The target was the bacterial DNA-binding transcriptional regulator BolA.

Target sequence: MTTTTTRKDSIQSKLLHALAPVHLDVENESRMHSVPVGSETHFKVLVVSEAFRGLSPVERHRRVNEILREEFRAGLHALTIRAMTPDEWERQGGAGFQSPACLGGSKADPGAKSG

Starting nanobody, numbered sequentially along the chain: QVQLVESGGGLVQAGGSLRLSCAASGNVLSGNTVGWYRQTPGSQRELVATIRFTASGTAGNTNYVDSVKGRFTISGDNAKNTVYLQMSSLKPEDTAVYYCNLEIDDERRYEFSMYWGQGTQVTVSS

Here is the predicted structure of the unmutated complex.
């Protein structure tokens, strides 16, 4: 059993569990701000989940904040979240970002041959 | 890169006044909401007051929790990227660390951002 987690790992785990996203990207942006090296104070999150269907932007914001409440208490200073349903993400250019190694997206991953 | 810096805290006698400032590191107030929160040891951070700026940058709606109504005033100077909390008739129970909060919504990108300052201590002695 491991007991060591970074804030990045904690955010990622909580969002995966709570929202079952089809796409999740968690990025520590702390080094882009005037903070000590190795800080875990600034994060950007892209989360794509059917769980957001029917939710307004404010409701999506509230849902994510509730999931990450402990991280804010522990020192998270800034969070930028893009929260979309899969069809919203597709309209924004979705799987065009070097598709993750095939989570069942389009068959645009002939990875055995390109990689 | 948005940063919020609170200032103006300190030690003051009951009945006294303080003015807190929250300076933002850029032109980020227009269209957004700034809040002041406070926290005592062992408690959750609680809302004190909010101010919302219009898209054109005019300071608009303000709201206060009941315990500070008539004593605290939130205001903003968008030209200085700064929000203020004027605290008057201070009581020992107002002792807390005061935090500034900024929320930015970009609905067209399905994006919101949330920023906190580091806090400024207010101590009210009798």
């Amino acid at each position: 059993m491991t007991t060591t987690t970074t804030r990045k790992d904690s955010i990622q785990s909580k969002l995966l569990h709570a929202l079952a996203p089809v796409h999740l990207d968690v990025e520590n942006e702390s080094r882009m701000h005037s903070v000590p090296v190795g800080s875990e104070t600034h994060f950007k999150v892209l989360v794509v989940s059917e769980a957001f269907r029917g939710l307004s932007p404010v409701e999506r914001h509230r849902r994510v904040n509730e999931i990450l409440r402990e991280e804010f208490r522990a020192g998270l200073h800034a969070l930028t979240i893009r929260a979309m349903t899969p069809d919203e993400w597709e309209r924004q250019g979705g799987a065009g970002f070097q598709s993750p190694a095939c989570l069942g997206g389009s068959k645009a991953d002939p990875g055995a041959k390109s990689g | 890169q948005v940063q919020l810096v609170e200032s103006g805290g300190g030690l003051v006698q009951a009945g006294g006044s303080l003015r807190l400032s929250c300076a933002a590191s850029g032109n980020v107030l227009s269209g957004n909401t700034v809040g002041w929160y406070r926290q005592t040891p062992g408690s959750q951070r609680e809302l004190v007051a909010t101010i919302r700026f219009t898209a054109s940058g005019t300071a608009g709606n303000t709201n206060y929790v009941d315990s500070v109504k008539g004593r605290f005033t939130i205001s903003g100077d968008n030209a200085k990227n700064t929000v203020y909390l004027q605290m008057s008739s201070l009581k020992p129970e107002d002792t807390a660390v005061y935090y500034c909060n900024l929320e930015i919504d970009d609905e067209r990108r399905y994006e919101f951002s949330m920023y906190w300052g580091q806090g400024t201590q207010v101590t009210v002695s009798s």

Every structure and binding outcome here came from computation, and none was measured.

## Trial 1: S113->D

S113->D, in the binder's CDR3 loop, was expected to weaken binding. The serine had rested against T80, on a strand of the target, and hydrogen-bonded to it. With aspartate, the binder could not be placed reliably. A charged group may have been a poor substitute for that small hydroxyl, and the starting design remained the baseline.

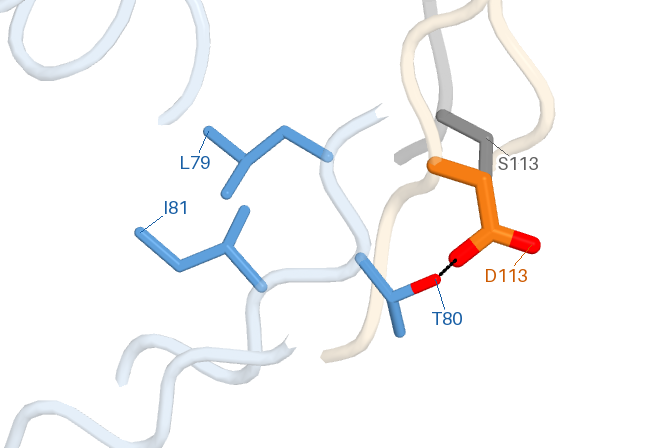
S113->D beside target L79, T80 and I81, with the old side chain gray, the new one orange and the target's residues blue. Throughout, dashed lines are the polar contacts of just the one model drawn; some don't hold up in repeat predictions, and the text doesn't count them.

## Trial 2: R108->K and E111->W

Together, the CDR3 substitutions R108->K and E111->W were predicted to impair binding. Binder R108 had made a backbone hydrogen bond to target Q92, whereas lysine found no lasting partner. Tryptophan kept the glutamate's contacts with target T80 and R82 and added K44, I81, F97 and P100. The binder shifted, and its R109 no longer sat near the like charge of target R82. Despite those apparent gains the pair was dropped, and this trial could not apportion the blame.

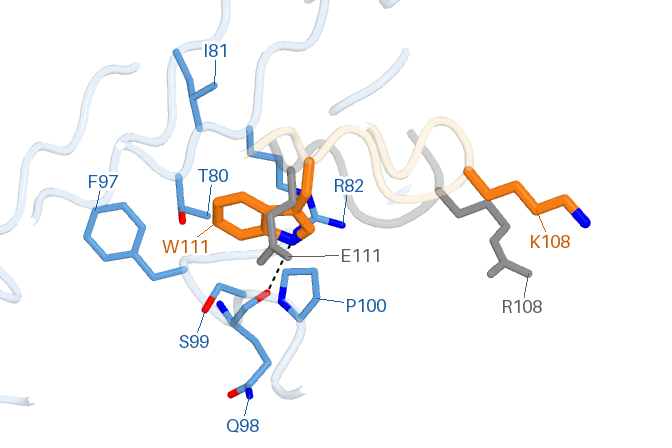
R108->K and E111->W near target T80 to R82 and F97 to P100, with the old binder laid onto the new pose.

## Trial 3: S113->I

With S113->I, the binder's predicted hold on the target loosened. Isoleucine brought branched bulk and no hydroxyl to bond with target T80, and no dependable arrangement of the complex emerged. Either feature might have been responsible, and serine stayed.

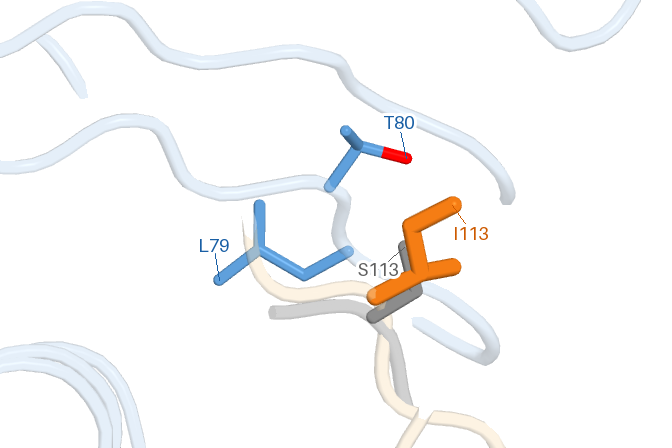
S113->I next to target L79 and T80.

## Trial 4: Y110->P

When Y110->P was applied in CDR3, modelled binding weakened sharply. The tyrosine had paired its backbone with target A83, lain against M84, E88 and Q92, and hydrogen-bonded to R91. The proline variant had no trustworthy placement and was discarded. Proline lacks both an aromatic ring and a backbone amide hydrogen, so it plausibly undermined packing and strand pairing at once.

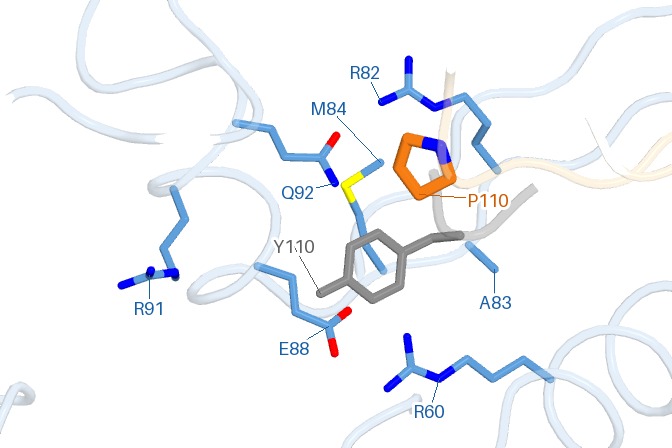
Y110->P among target R82, A83, M84, E88, R91 and Q92.

## Trial 5: Y115->S

What Y115->S did, basically, was leave predicted binding as it was. This CDR3 tyrosine had leaned on target A78, while serine only grazed H77 and A78. The ring therefore seemed to contribute little, though with nothing gained the baseline kept it.

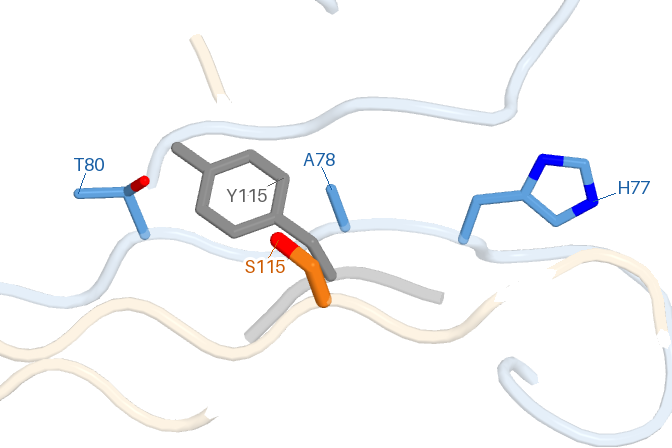
Y115->S alongside target H77, A78 and T80.

## Trial 6: F112->L

Relative to the baseline, the F112->L variant was expected to bind about the same. Leucine, in the middle of the CDR3 contact stretch, lost the ring's packing against target I81 but kept the backbone hydrogen bond to it, along with the contact with H61. An aromatic side chain appeared unnecessary here, but the baseline did not change.

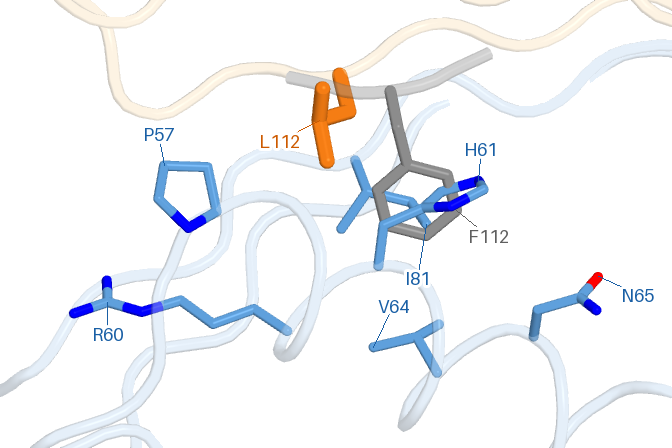
F112->L facing target P57, R60, H61, V64, N65 and I81.

## Trial 7: E111->Y

E111->Y was expected to weaken binding. The glutamate had lain across target T80 and R82, where a negative charge would complement the arginine. Tyrosine left the binder's position uncertain, so its contacts could not be read. Losing the charge or adding a ring may have hurt, and glutamate was retained.

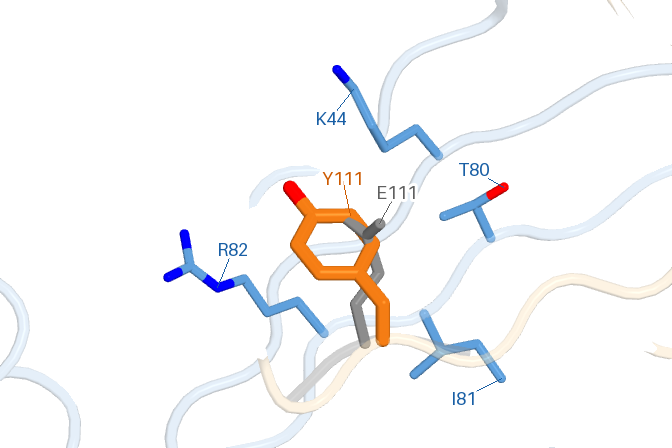
E111->Y near target K44, T80, I81 and R82.

## Trial 8: M114->D

M114->D, in CDR3, was predicted to improve binding. Methionine had made a hydrophobic contact with target F72. Aspartate instead settled against H61 and hydrogen-bonded to both H61 and N65, while the backbone stayed paired with L79. A short polar side chain seemed to suit these polar target neighbours, and this design became the baseline.

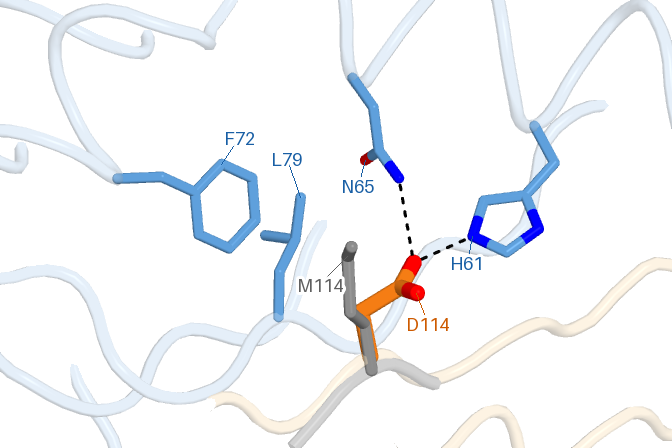
M114->D among target H61, N65, F72 and L79.

## Trial 9: D105->I and F112->V

With D105->I and F112->V, both in CDR3, the computed hold on the target tightened. Binder D105 had lacked a consistent partner, whereas isoleucine met target V58, pairing two hydrophobic side chains. Valine preserved the phenylalanine's contacts with target P57 and H61 and its backbone bond to I81.

Elsewhere, binder E111 gained a salt bridge to target R82, and binder E103 lost its packing against H61. The V58 contact was an attractive explanation, but neither substitution was tested alone. Both entered the baseline.

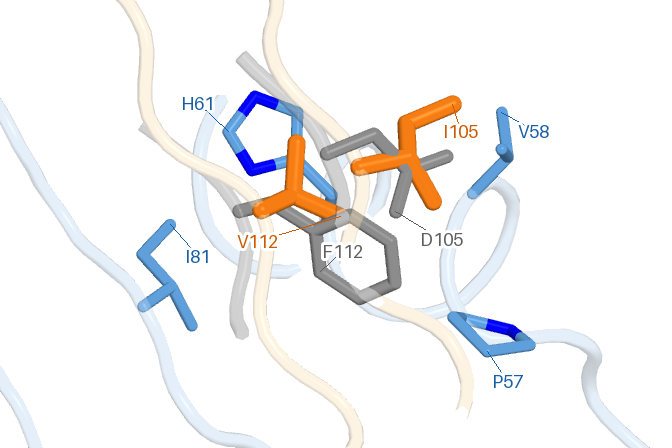
D105->I and F112->V with target P57, V58, H61 and I81.

## Trial 10: E103->M

When E103->M was applied, early in CDR3, predicted binding fell steeply. Glutamate and methionine each only brushed target H61, but the binder moved and its E111 lost the salt bridge to target R82. E103 may have helped set the loop's shape, and it stayed in the baseline.

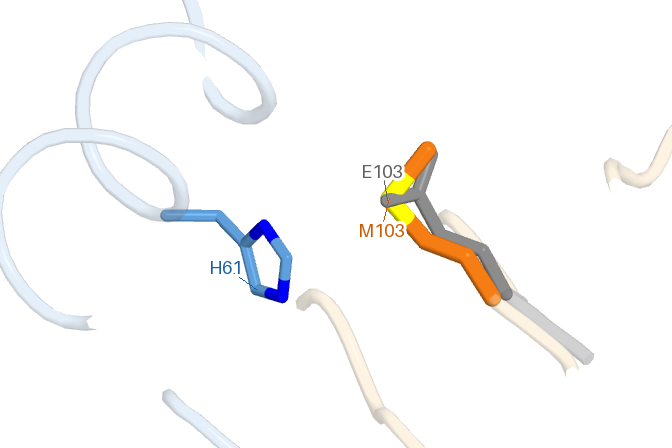
E103->M beside target H61.

## Trial 11: S113->N

What S113->N did was reduce modelled binding. Asparagine touched and hydrogen-bonded to target T80 just as serine had, so the contacts did not explain the loss. Aspartate, isoleucine and asparagine are all larger than serine, which suggested that small size mattered here. Serine was kept.

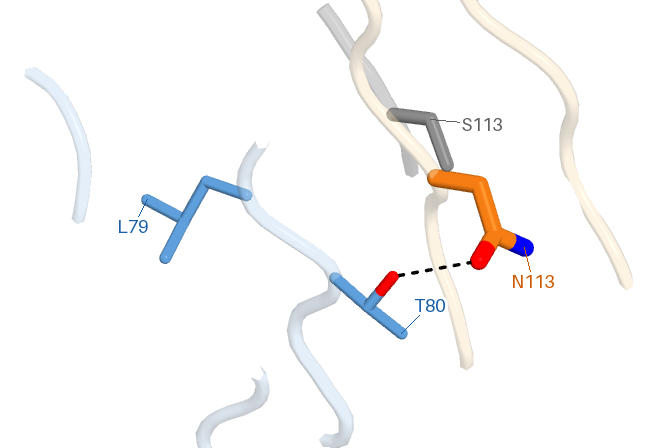
S113->N against target L79 and T80.

## Trial 12: D114->N

Relative to the baseline, the D114->N variant was predicted to bind better. Asparagine kept the packing and hydrogen bond with target H61 and the backbone pairing with L79, although the bond to N65 disappeared. A neutral amide generally costs less to withdraw from water than a carboxylate, which might have outweighed that loss. N114 was carried forward.

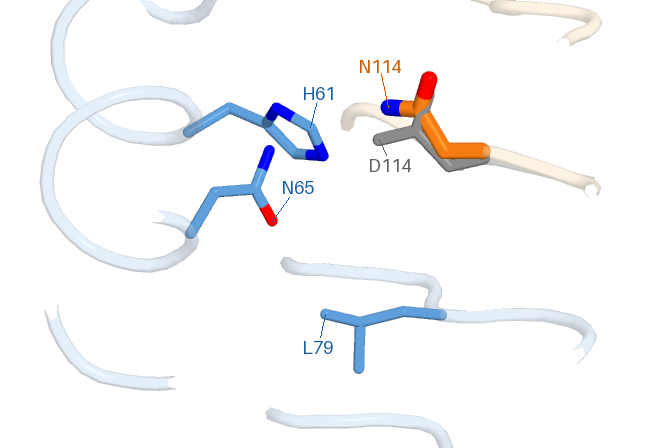
D114->N with target H61, N65 and L79.

## Trial 13: E111->W

E111->W, this time alone, was expected to weaken binding greatly. Tryptophan added target K44 and I81 to the glutamate's contacts with T80 and R82, so it reached more of the target yet fared worse. As with tyrosine, a bulky neutral ring seemed a poor exchange for an acid near the positive K44 and R82. The baseline stood.

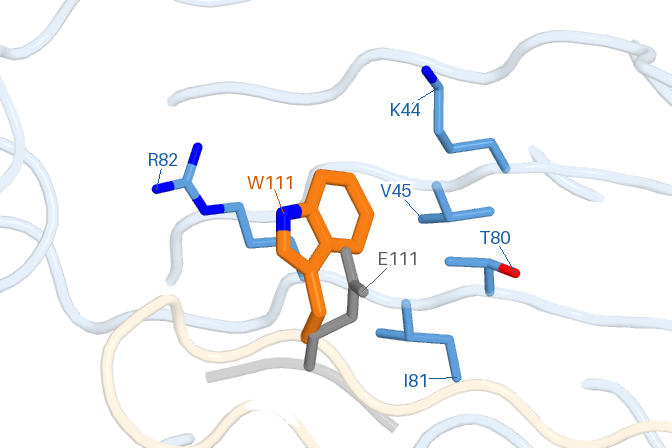
E111->W near target K44, V45, T80, I81 and R82.

## Trial 14: E103->F

E103->F was predicted to impair binding severely. Phenylalanine pressed against target H61, which glutamate had only skimmed, and binder N114 lost its hydrogen bond to that histidine. The ring may have disturbed a useful neighbouring interaction, besides removing whatever glutamate supplied. It was not adopted.

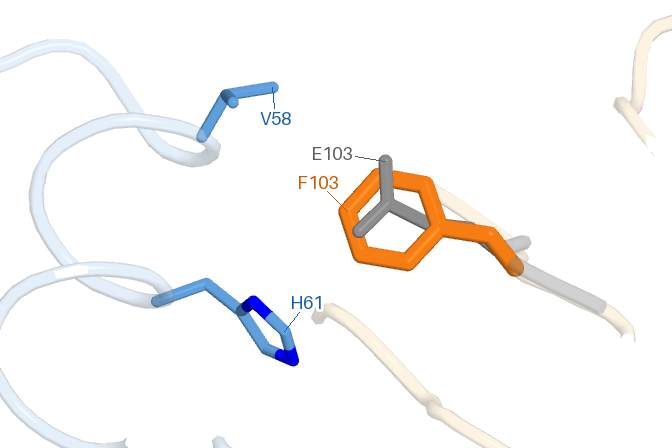
E103->F next to target V58 and H61.

## Trial 15: Y110->K

With Y110->K, the predicted hold loosened drastically. Lysine retained the backbone pairing with target A83 and the contact with M84, but lost E88 and Q92. Binder R108 also lost its backbone bond to Q92, and a new salt bridge from binder E111 to target K44 did not compensate. Because the pairing with A83 survived, the tyrosine side chain itself appeared important, and it remained.

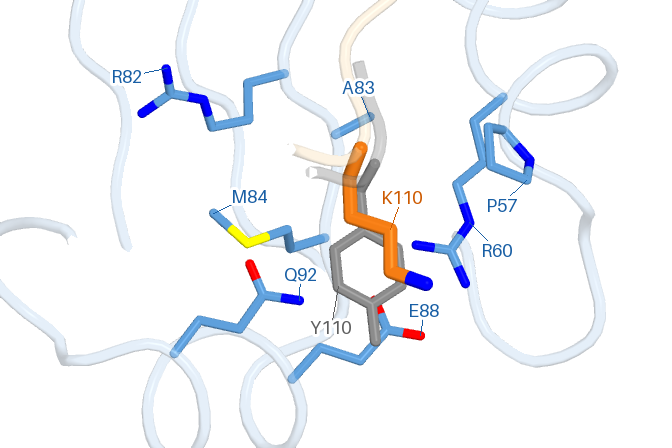
Y110->K among target R82, A83, M84, E88 and Q92.

## Trial 16: E103->D

When E103->D was applied, computed binding weakened greatly. Aspartate kept the negative charge on a chain one carbon shorter and turned a marginal contact with target H61 into a hydrogen bond. The contacts thus left the decline unexplained. Charge alone was apparently insufficient, and the baseline kept glutamate.

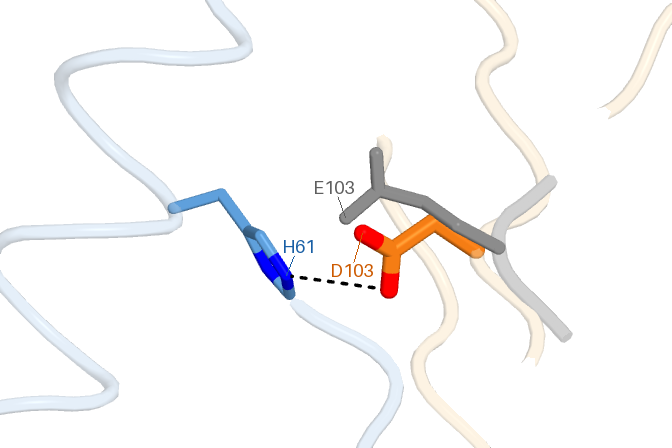
E103->D alongside target H61.

## Trial 17: V112->G and N114->T

What V112->G and N114->T did together was reduce predicted binding. Glycine kept the backbone bond to target I81 but gave up valine's contacts with P57 and H61. Threonine still bonded to H61 and the L79 backbone, added a hydrogen bond to N65, and rested on N65 and F72 instead of H61.

Binder I105 now reached target H61, while binder R108 lost its backbone bond to Q92. Glycine's flexibility and missing side chain offered a plausible cause, but the two effects could not be separated. Neither substitution was kept.

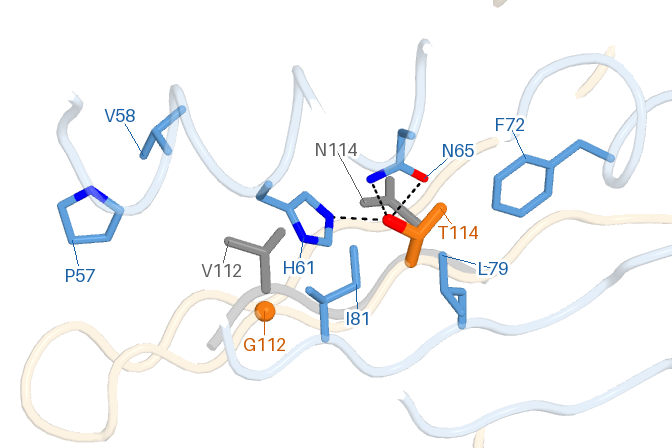
V112->G and N114->T with target P57, V58, H61, N65, F72, L79 and I81.

## The resulting design

The best design was the baseline from trial 12, which differed from the start by D105->I, F112->V and M114->N. It was predicted to bind far better than the starting nanobody, with moderate confidence in the modelled interface.

Final sequence: QVQLVESGGGLVQAGGSLRLSCAASGNVLSGNTVGWYRQTPGSQRELVATIRFTASGTAGNTNYVDSVKGRFTISGDNAKNTVYLQMSSLKPEDTAVYYCNLEIIDERRYEVSNYWGQGTQVTVSS

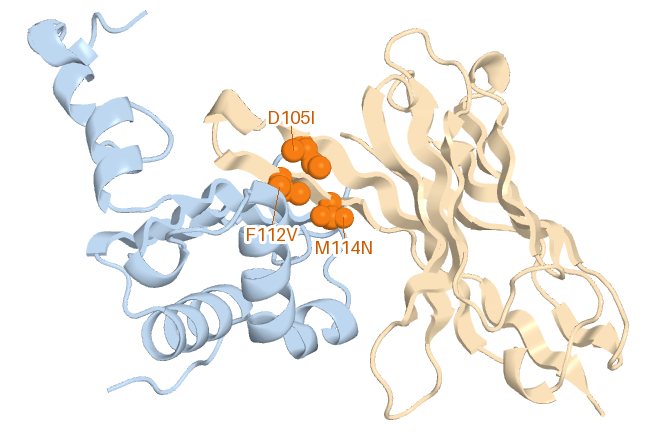
The whole final complex, with the target pale blue, the binder pale orange and the side chains changed from the start as orange spheres.

## What BolA wanted from a binder

The predictions favored a CDR3 laid along the target's strand, with the backbones of binder Y110, V112, N114 and framework W116 paired to target A83, I81, L79 and H77, respectively. Binder R108 and R109 added backbone bonds to target Q92 and R82, while framework Q1 and Q44 reached target H33 and R69.

Along that stretch, the preferred side chains were tyrosine at 110 against target M84, E88 and Q92, glutamate at 111 beside R82, and a small serine at 113 on T80. Position 114 did best with a short, neutral amide bonded to target H61. Isoleucine at 105 and valine at 112 were favored as a pair, covering target P57, V58 and H61. Position 112 also tolerated leucine, and 115 tolerated serine.

The predictions argued against aromatic rings at 111, larger residues at 113, proline or lysine at 110, and glycine at 112 combined with threonine at 114. They also favored leaving binder E103 alone: it hardly met the target, yet every replacement tried was predicted to bind far worse.